An antibody Fv against ribosomal protein uL29

An arginine on a helix of large ribosomal subunit protein uL29 marked the site in this study. It lay between a small hydrophobic patch and several glutamates, and the starting antibody Fv met it with backbone hydrogen bonds from both chains. All structures and binding outcomes described here were computed predictions, and none was measured.

Target sequence: MKRTDLRELRELSLAALEQRAKETKEELFNLRFSLRTGHLSDFSRVKIVRRTYAQIQTAISEKRLAEARHGAA

Starting design: VH: EVQLVESGGGLVQPGGSLRLSCAASGFDLRRERISWVRQAPGKGLEWVASIRDEFITRDYADSVKGRFTISADTSKNTAYLQMNSLRAEDTAVYYCARVDYFNRYIYLWGQGTLVTVSS VL: DIQMTQSPSSLSASVGDRVTITCRASQDIDRLLAWYQQKPGKAPKLLIYSASKLESGVPSRFSGSGSGTDFTLTISSLQPEDFATYYCQQTLITPLTFGQGTKVEIK

Predicted complex (target, then binder):
């Protein structure tokens, strides 16, 4: 799996980022469920996906801040 | 050497079944998003199915839902497409495809395997 | 589902011509669009991802532009090896749908 590139995340619109965040949160849920039920033995995937979710949320926050500044101007 | 190699295509009668394989080399399939994309003779590309999230999540096109099952075997580093209740319109070259995790474009295609459904 | 419409469905051009192919999405897909090239009997090959990013090893005469619903693939100076069928694909949301294809033929 390729590493998430924060520069690429910053190029997406807020709507597209929110769609990706929803999908990544669903992935986290599925992985945690599989880990709890013994179908997944590798914790490293959960860590990678959690990091990806955090990066997406950072990009969302940056977009919201930028939009607030333009709206205030 | 990073590649995907499909196999298992052939001639099958309507209503029959066939299982396609997609063997991955040079990378761990479990960590990937894998899709099957088909192309009917002389026609365009059609997404068929995807497997993702450590093989947990499986998505299907409406045209194959209930008839096709995507799966994978970590020990063989191979994905599969089980095709049941085959119809003439399922005749196509079937490609497996490695999909970018975040931006979801296909950056590695297999060579394809031909499935012909006819009497 | 998001429908992708390519235009034209086919075209004839000479070596050296500037070729433009368009792709329209039925709804806003941001910049999440890929372009593929396919030659007869071969698997497709990625050219452009994220609307405008050139895949490694793809000649610089290929370029992509657009966002939202309208996208363009441009070949600045057509070469003999560029006669092929070209497909766009939206990569925002499943099902990840393709355009119908544009066949580029020698005039």
């Amino acid at each position: 799996m390729k590493r998430t590139d924060l520069r690429e995340l910053r190029e997406l619109s807020l709507a597209a980022l929110e769609q990706r965040a929803k999908e990544t949160k669903e992935e986290l849920f599925n992985l945690r469920f599989s880990l709890r039920t013994g179908h997944l033995s590798d914790f490293s995937r959960v860590k990678i996906v959690r990091r990806t979710y955090a990066q997406i949320q950072t990009a969302i926050s940056e977009k919201r801040l930028a939009e607030a500044r333009h709206g205030a101007a | 050497e990073v590649q995907l190699v499909e196999s298992g295509g052939g001639l099958v009668q309507p209503g029959g079944s066939l299982r396609l394989s997609c063997a991955a080399s040079g990378f761990d399939l479990r960590r990937e998003r894998i899709s099957w994309v088909r192309q009917a003779p002389g026609k365009g590309l059609e997404w068929v199915a995807s497997i993702r999230d450590e093989f947990i999540t499986r998505d299907y096109a409406d045209s194959v839902k209930g008839r096709f099952t995507i799966s994978a075997d970590t020990s063989k580093n191979t994905a599969y497409l089980q095709m049941n209740s085959l119809r003439a319109e399922d005749t196509a070259v079937y490609y497996c495809a490695r999909v970018d995790y975040f931006n979801r474009y296909i950056y590695l295609w297999g060579q394809g395997t031909l499935v012909t459904v006819s009497s | 589902d998001i429908q992708m419409t390519q235009s034209p469905s086919s075209l004839s051009a000479s070596v050296g011509d500037r070729v433009t192919i368009t792709c329209r999405a039925s709804q806003d897909i941001d910049r999440l669009l890929a372009w593929y090239q396919q030659k007869p009997g071969k698997a497709p090959k990625l050219l452009i991802y994220s609307a405008s990013k050139l895949e490694s090893g793809v000649p610089s005469r290929f370029s992509g532009s657009g966002s939202g619903t309208d996208f363009t693939l441009t070949i600045s100076s057509l070469q003999p090896e560029d006669f092929a069928t070209y497909y766009c694909q939206q990569t925002l949301i499943t099902p990840l749908t393709f355009g119908q294809g544009t066949k580029v033929e020698i005039k």

Numbering is sequential along each chain. Binder residues are marked heavy-chain or light-chain, and numbered residues without either label belong to the target.

The arginine was Arg20. Heavy-chain Phe102 lay against it and against Leu9, Leu12 and Ile56. The light-chain loops covered the stretch from Glu11 to Arg20, while heavy-chain CDR-H2 reached Glu27, Leu31 and Arg45. Each step applied mutations to the current lead, the best design up to that point.

Step 1 combined heavy-chain Y105I and Y107D with light-chain E55Y and I93P. Both original tyrosines grazed Lys2, the glutamate had no steady partner, and the isoleucine rested on Gln19. Once these mutations were introduced, the binder was predicted to be neither tighter nor weaker. Proline still rested on Gln19 and the other new residues made no lasting contact, so little of importance seemed to have changed. The starting design remained the current lead.

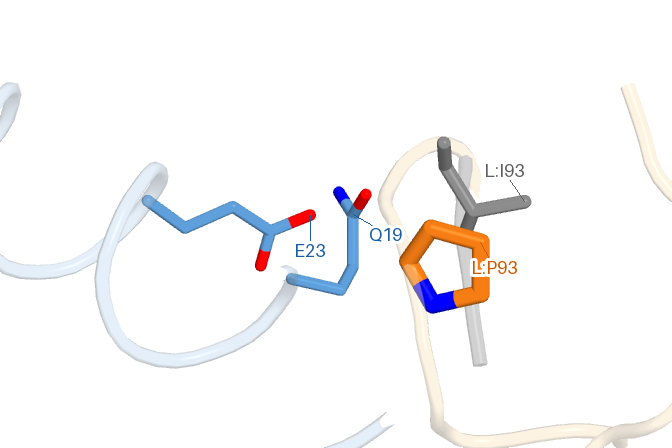
Light-chain I93P, with the old side chain gray, the new one orange, and target Gln19 and Glu23 blue. Here and below, any dashes link polar atoms that lie close in one sampled model; the text goes by what most predictions agree on, which may be fewer bonds.

Step 2 made heavy-chain R104K and Y107N in CDR-H3. The arginine had formed a salt bridge with Glu23 while lying against the like-charged Arg20, and the tyrosine had brushed Lys2. Predicted affinity following the pair turned out higher, and this design became the current lead. Lysine kept the arginine's contacts, while asparagine stayed clear of the target. A smaller cationic group may have sat more easily beside Arg20, although neither mutation was tested alone.

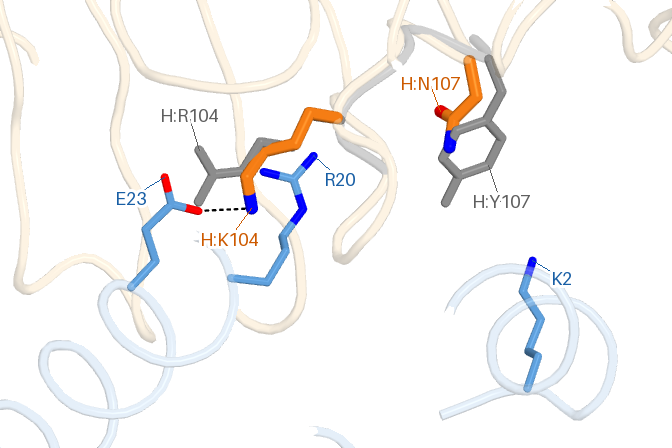
Heavy-chain R104K and Y107N with target Lys2, Arg20 and Glu23.

Step 3 brought heavy-chain R31E and F102L and light-chain D30S. The arginine had paired with Asp42, the phenylalanine had covered the hydrophobic patch, and the aspartate had touched Ala16 and hydrogen-bonded to the Ser13 backbone. What these mutations did was raise predicted affinity, and all were carried forward. Glutamate bonded to the Met1 backbone but sat near the like charge of Asp42. Leucine touched Leu9 and kept the backbone bond to Arg20, and serine kept the bond to Ser13. With packing reduced and a salt bridge gone, the contacts did not explain the gain.

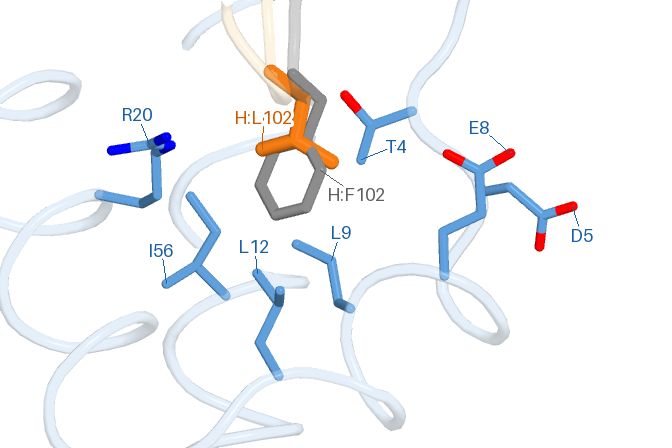
Heavy-chain F102L among target Leu9, Leu12, Arg20 and Ile56.

Step 4 introduced heavy-chain R33Y, T57I and N103F and light-chain Y49W. The arginine had paired with Glu27, the threonine had bonded to Asn30, the asparagine had skimmed Glu8 and Arg20, and the framework tyrosine had lacked a steady contact. The set strengthened the modelled interaction and gave the new current lead. Heavy-chain Tyr33 found no partner, but isoleucine settled on Glu27, phenylalanine on Asp5, Glu8 and Leu9, and tryptophan on Glu8. Added packing along the target's first helix plausibly outweighed the lost polar contacts, though no single mutation could be credited.

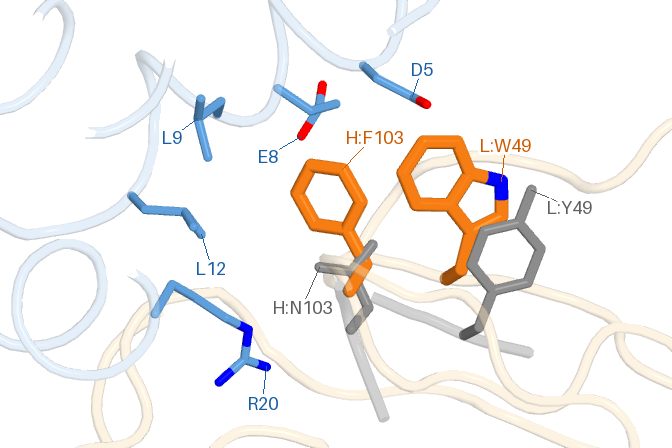
Heavy-chain N103F and light-chain Y49W with target Asp5, Glu8 and Leu9.

Step 5 made light-chain R31I and W49Y. The arginine had paired with Glu8 and leaned on Glu11, and the tryptophan had lain against Glu8. Predicted affinity stayed near that of the current lead, which was kept. Isoleucine touched Glu11 and Leu12, tyrosine lost hold of Glu8, and light-chain Lys53 gained a salt bridge to Glu11. Gains and losses apparently balanced.

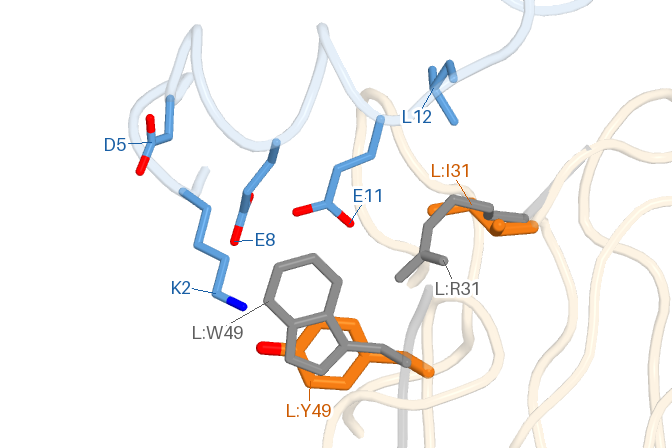
Light-chain R31I and W49Y with target Glu8, Glu11 and Leu12.

Step 6 placed light-chain S30Y and L32I in CDR-L1, where serine had bonded to the Ser13 backbone and leucine had met Leu12. With these in place, the Fv became a far weaker predicted binder, and the pair was dropped. Tyrosine lay on Ser13 and Ala15 without the hydrogen bond, while isoleucine still reached Leu12. Either the bulky ring or the altered branching could have spoiled a close fit.

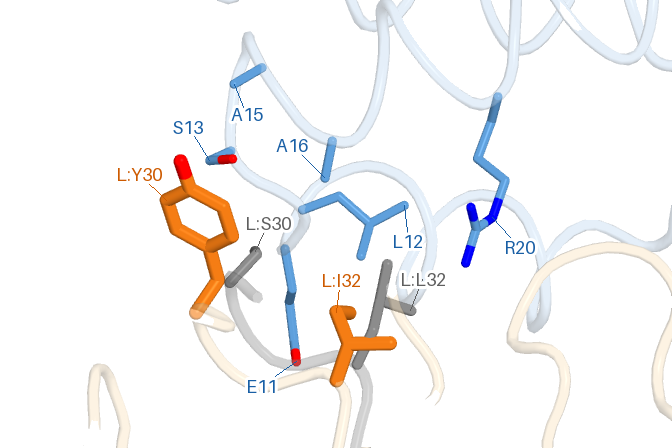
Light-chain S30Y and L32I with target Leu12, Ser13 and Ala15.

Step 7 paired heavy-chain D53S with light-chain S50Q. The aspartate had formed a salt bridge with Arg45, and the serine a hydrogen bond with Glu8. Computed affinity turned out essentially unchanged, and the current lead stood. The new serine bonded to Glu27, and glutamine to Glu11 and the Glu8 backbone, suggesting that these polar contacts were interchangeable.

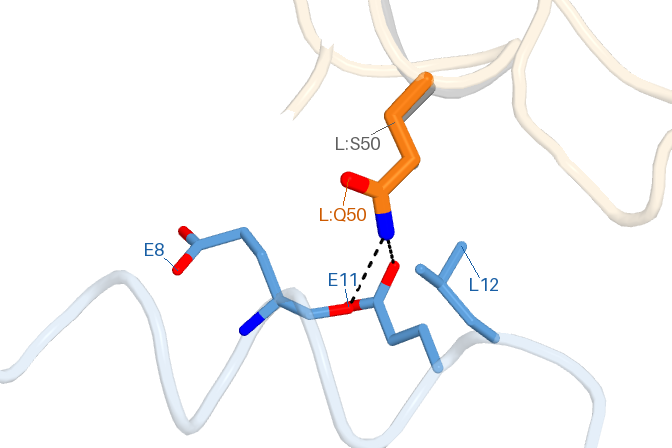
Light-chain S50Q with target Glu8, Glu11 and Leu12.

Step 8 combined heavy-chain R30S with light-chain R31I and I93Q. The heavy-chain arginine had bonded through its backbone to Arg45, the light-chain arginine had engaged Glu8 and Glu11, and the isoleucine had rested on Gln19. Their effect was to lower predicted affinity, and none was kept. Serine made no steady contact, the new isoleucine behaved as in step 5, and glutamine only grazed Gln19. Since light-chain R31I had been tolerated before, the loss more likely arose at Gln19 or Arg45.

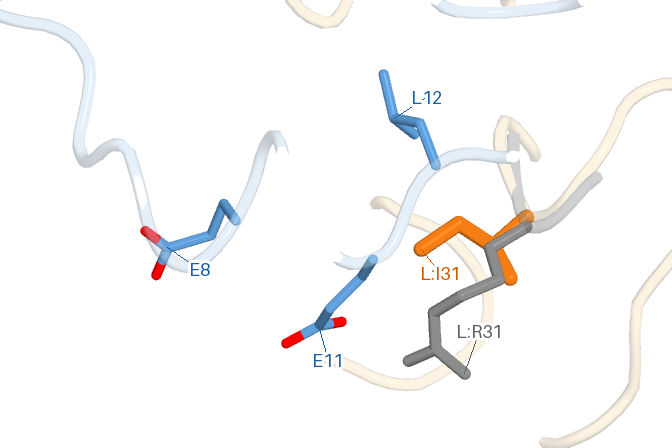
Light-chain R31I with target Glu8, Glu11 and Leu12.

Step 9 made heavy-chain D53A and L102F. The aspartate had paired with Arg45, and the leucine had touched Met1 and Ile56 while its backbone bonded to Arg20. The pair left the modelled interaction about as strong as before and was not adopted. Alanine lay against Glu27, and phenylalanine added Leu9 and Leu12 to the leucine's contacts. The wider packing either added little or offset the lost salt bridge.

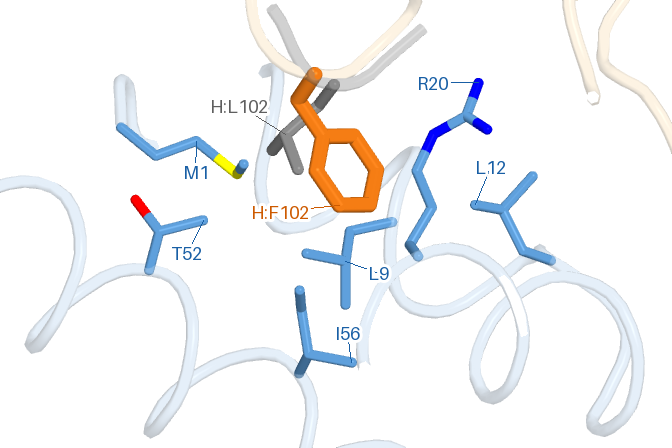
Heavy-chain L102F among target Met1, Leu9, Leu12, Arg20 and Ile56.

Step 10 introduced heavy-chain R52Q and Y101Q and light-chain R31K and L32F. The heavy-chain residues had held Glu27 by a salt bridge and a hydrogen bond, and the light-chain residues had covered Glu8, Glu11 and Leu12. Predicted affinity fell far below that of the current lead, which stayed. The variant could not be placed reliably on the target, so its contacts were unknown. A loosened grip on Glu27 and crowding at Leu12 were both possible causes.

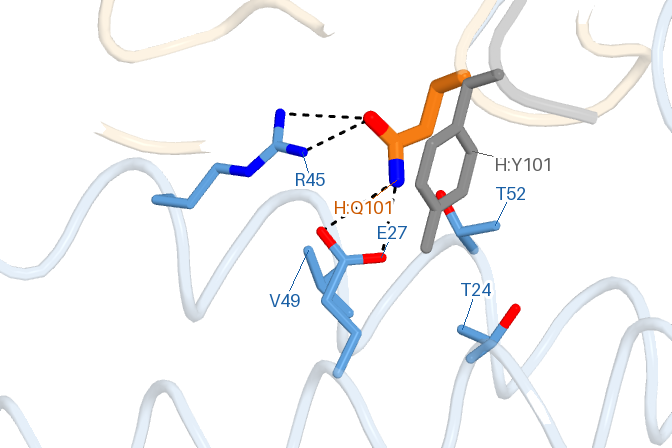
Heavy-chain Y101Q with target Thr24, Glu27 and Arg45.

Step 11 brought heavy-chain F55Y and K104E and light-chain R31D. The phenylalanine had brushed Ser34 and His39, the lysine had paired with Glu23 beside Arg20, and the arginine had paired with Glu8. Once mutated, the binder was predicted to be much weaker and was set aside. Again no dependable binding geometry emerged. Acids now stood where bases had faced target glutamates, making repulsion a reasonable inference.

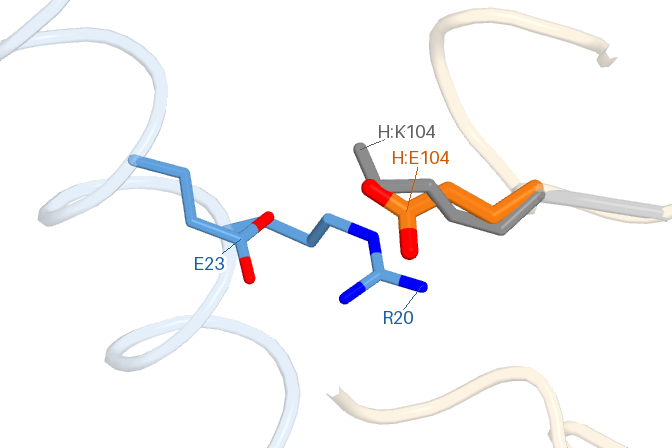
Heavy-chain K104E, laid onto the earlier design's pose, with target Arg20 and Glu23.

Step 12 combined heavy-chain R30Y, R52H and F103W with light-chain I93L. In that order, the old residues had contacted Arg45, Glu27, the first helix around Glu8, and Gln19. Expected affinity came out about the same, leaving the current lead in place. Tyrosine bonded to the His39 backbone, histidine had no steady partner, tryptophan covered Glu8, Leu9 and Leu12, and leucine held Gln19. Heavy-chain Lys104 also lost its bridge to Glu23, so preserved packing may have mattered more than individual ion pairs.

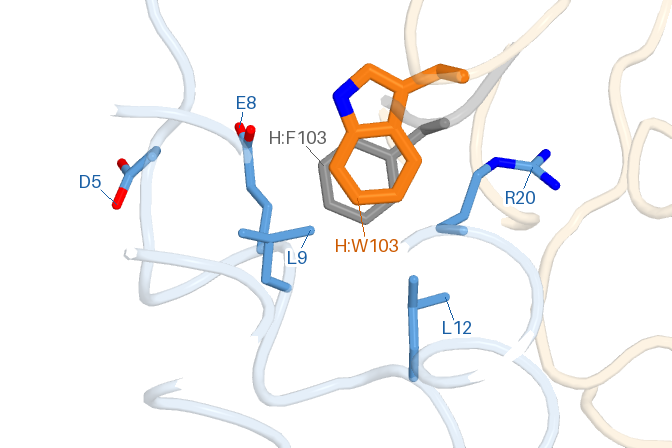
Heavy-chain F103W with target Asp5, Glu8, Leu9 and Leu12.

Step 13 made light-chain S30Y and L92M. The serine had bonded to the Ser13 backbone, and the leucine had lain on Ala16 and Gln19 with a backbone bond to Arg20. These mutations sharply lowered predicted affinity and were discarded. Methionine reproduced the leucine's contacts, but tyrosine traded the hydrogen bond for contact with Ala15. The binder shifted, and heavy-chain Phe103 left Asp5 and Leu9. Taken with step 6, this pointed to the tyrosine as the likelier cause.

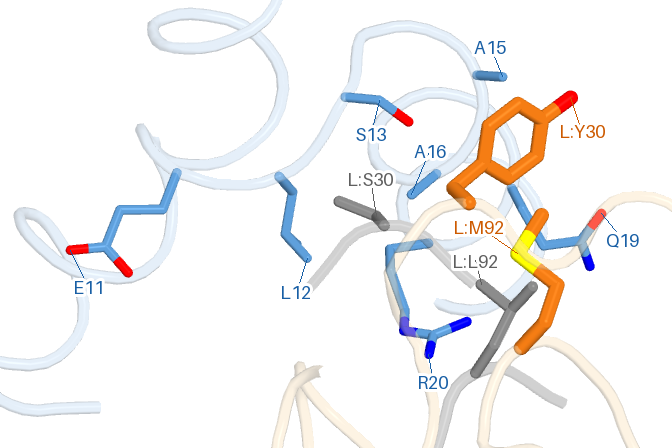
Light-chain L92M and S30Y with target Ser13, Ala15, Ala16, Gln19 and Arg20.

Step 14 introduced heavy-chain D53R and light-chain R31Q and T91K. The aspartate had paired with Arg45 and the arginine with Glu8, while the threonine backbone had bonded to Arg20. Together they weakened the modelled interaction and were not retained. The new arginine paired with Glu27, glutamine bonded to the Glu11 backbone, and lysine kept the bond to Arg20. Heavy-chain Lys104 no longer lay against Arg20. Extra positive charge near Arg20 or Arg45 may have been the cost.

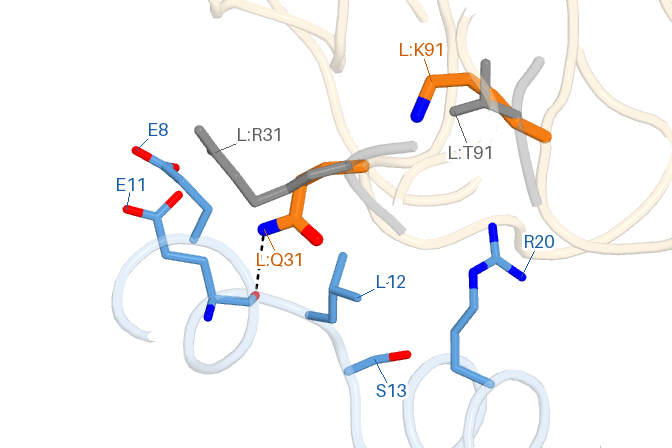
Light-chain R31Q and T91K with target Glu8, Glu11 and Arg20.

Step 15 made light-chain L32W and L92S, replacing the leucine on Leu12 and the one on Ala16 and Gln19. Predicted affinity was greatly diminished relative to the current lead, which was kept. Tryptophan spread over Glu8, Glu11 and Leu12, while serine retained only the backbone bond to Arg20. The binder moved, and heavy-chain Arg52 and heavy-chain Tyr101 lost their polar links to Glu27. The large ring may have won local contacts at the expense of the overall fit, though the lost leucine packing could also have contributed.

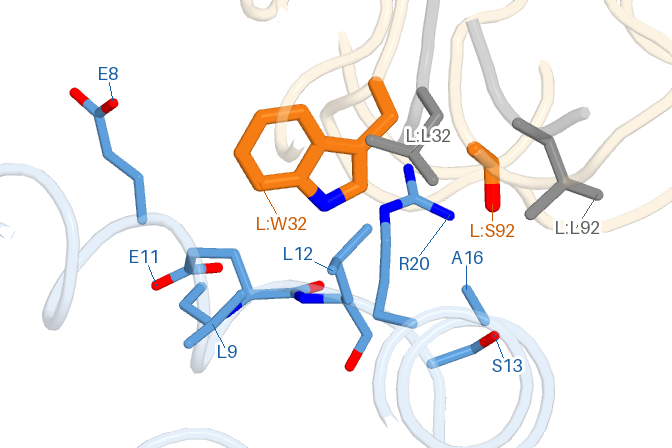
Light-chain L32W and L92S with target Glu8, Glu11, Leu12, Ala16 and Arg20.

Step 16 combined heavy-chain F55N, L102K and F103R with light-chain W49H. The first phenylalanine had skimmed Ser34 and His39, the leucine had touched Met1 and Ile56, and the other rings had covered the first helix around Glu8. With these mutations the Fv became a weaker predicted binder, and the current lead stood. Arginine paired with Glu8, lysine kept only the backbone bond to Arg20, and asparagine and histidine made no lasting contact as the binder shifted. A salt bridge seemed a poor exchange for nonpolar packing.

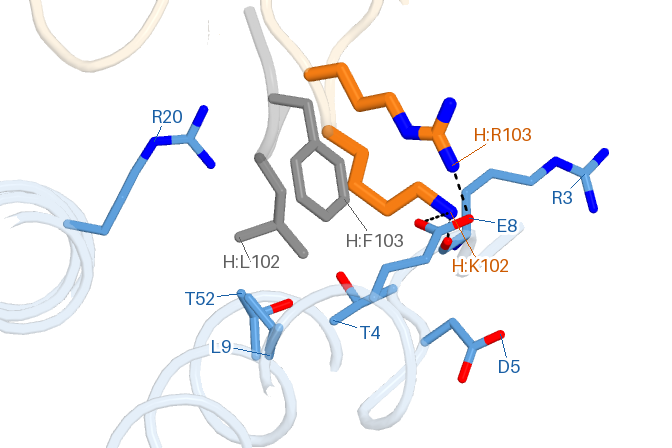
Heavy-chain L102K and F103R with target Asp5, Glu8, Leu9 and Arg20.

Step 17 brought heavy-chain F55D and L102V and light-chain L32F. The old residues had, respectively, grazed Ser34 and His39, touched Met1 and Ile56, and met Leu12. Computed affinity turned out far lower, and the set was dropped. Aspartate had no steady partner, valine touched Met1 and Leu9, and phenylalanine extended from Leu12 to Ala16 and Arg20, while light-chain Arg31 and light-chain Ser50 lost their bonds to Glu8. Every replacement of light-chain Leu32 had accompanied a large predicted loss, suggesting a strict shape requirement, although none was made alone.

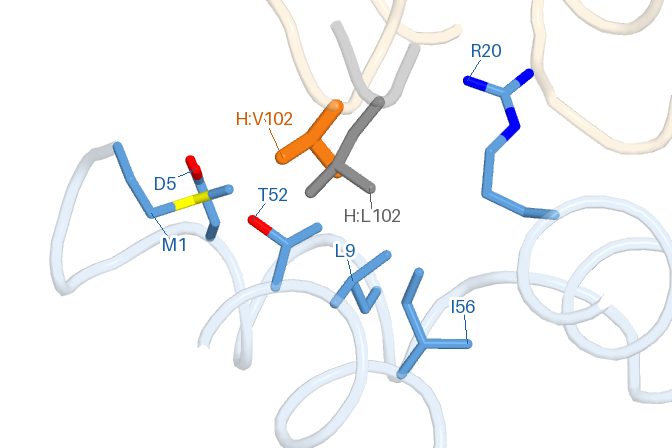
Heavy-chain L102V with target Met1, Leu9, Arg20 and Ile56.

Step 18 made heavy-chain R30S, R52H and I56G and light-chain W49Y, at positions that had contacted Arg45, Glu27, Leu31 and Glu8, respectively. These mutations kept predicted affinity about level, and the current lead was unchanged. The new heavy-chain residues made no steady contact and the tyrosine only brushed Glu8. Heavy-chain Tyr33 took up Glu27 and heavy-chain Glu31 met Arg45, perhaps compensating. The tolerance of heavy-chain R30S here made light-chain I93Q the likelier liability in step 8.

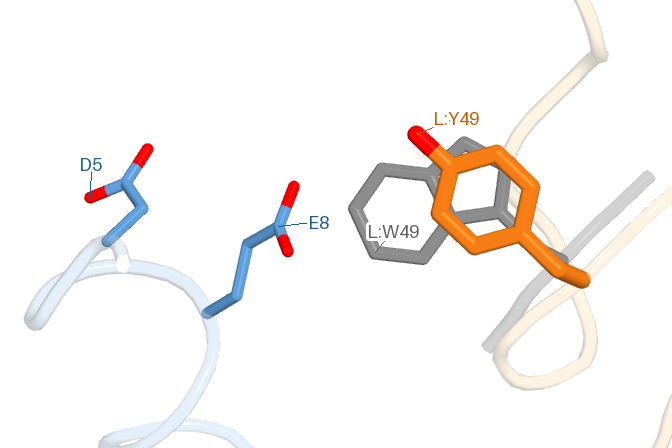
Light-chain W49Y with target Asp5 and Glu8.

The best design overall was that of step 4, predicted to bind far better than the start and with a confidently modelled interface. It carried heavy-chain R31E, R33Y, T57I, F102L, N103F, R104K and Y107N, with light-chain D30S and Y49W.

Final design: VH: EVQLVESGGGLVQPGGSLRLSCAASGFDLREEYISWVRQAPGKGLEWVASIRDEFIIRDYADSVKGRFTISADTSKNTAYLQMNSLRAEDTAVYYCARVDYLFKYINLWGQGTLVTVSS VL: DIQMTQSPSSLSASVGDRVTITCRASQDISRLLAWYQQKPGKAPKLLIWSASKLESGVPSRFSGSGSGTDFTLTISSLQPEDFATYYCQQTLITPLTFGQGTKVEIK

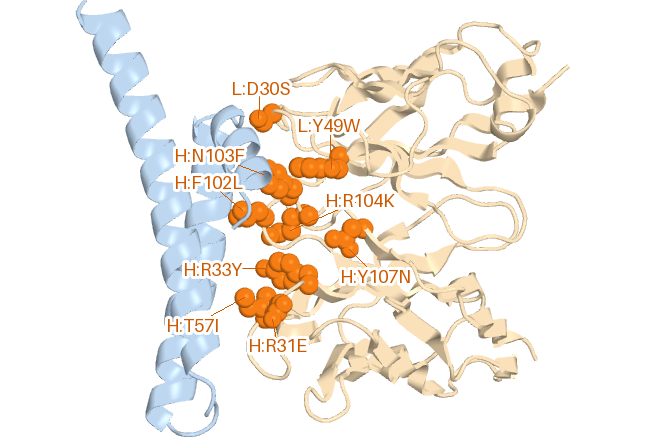
The final complex, with the target pale blue, the binder pale orange, and side chains that differ from the start as orange spheres.

The predictions favored a close, largely nonpolar fit around Arg20 and the neighboring leucines, although grouped mutations left each positional preference an inference. Arg20 was held by the backbone at heavy-chain position 102 and light-chain positions 91 and 92. The favored side chains were leucine or phenylalanine at heavy-chain 102 and an aromatic ring at heavy-chain 103. They also included a small hydrogen-bonding residue at light-chain 30, leucine at light-chain 32 and 92, and a nonpolar residue against Gln19 at light-chain 93. Heavy-chain Tyr101 on Glu27 and heavy-chain Lys104 near Glu23 completed the arrangement, while heavy-chain positions 30, 52 and 53 and light-chain positions 31, 49 and 50 allowed some exchange.

The predictions disfavored a bulky ring at light-chain 30, a larger or differently branched residue at light-chain 32, and basic residues at heavy-chain 102 and 103. They also went against added positive charge near Arg20 or Arg45, and against acids facing Glu8 and Glu23.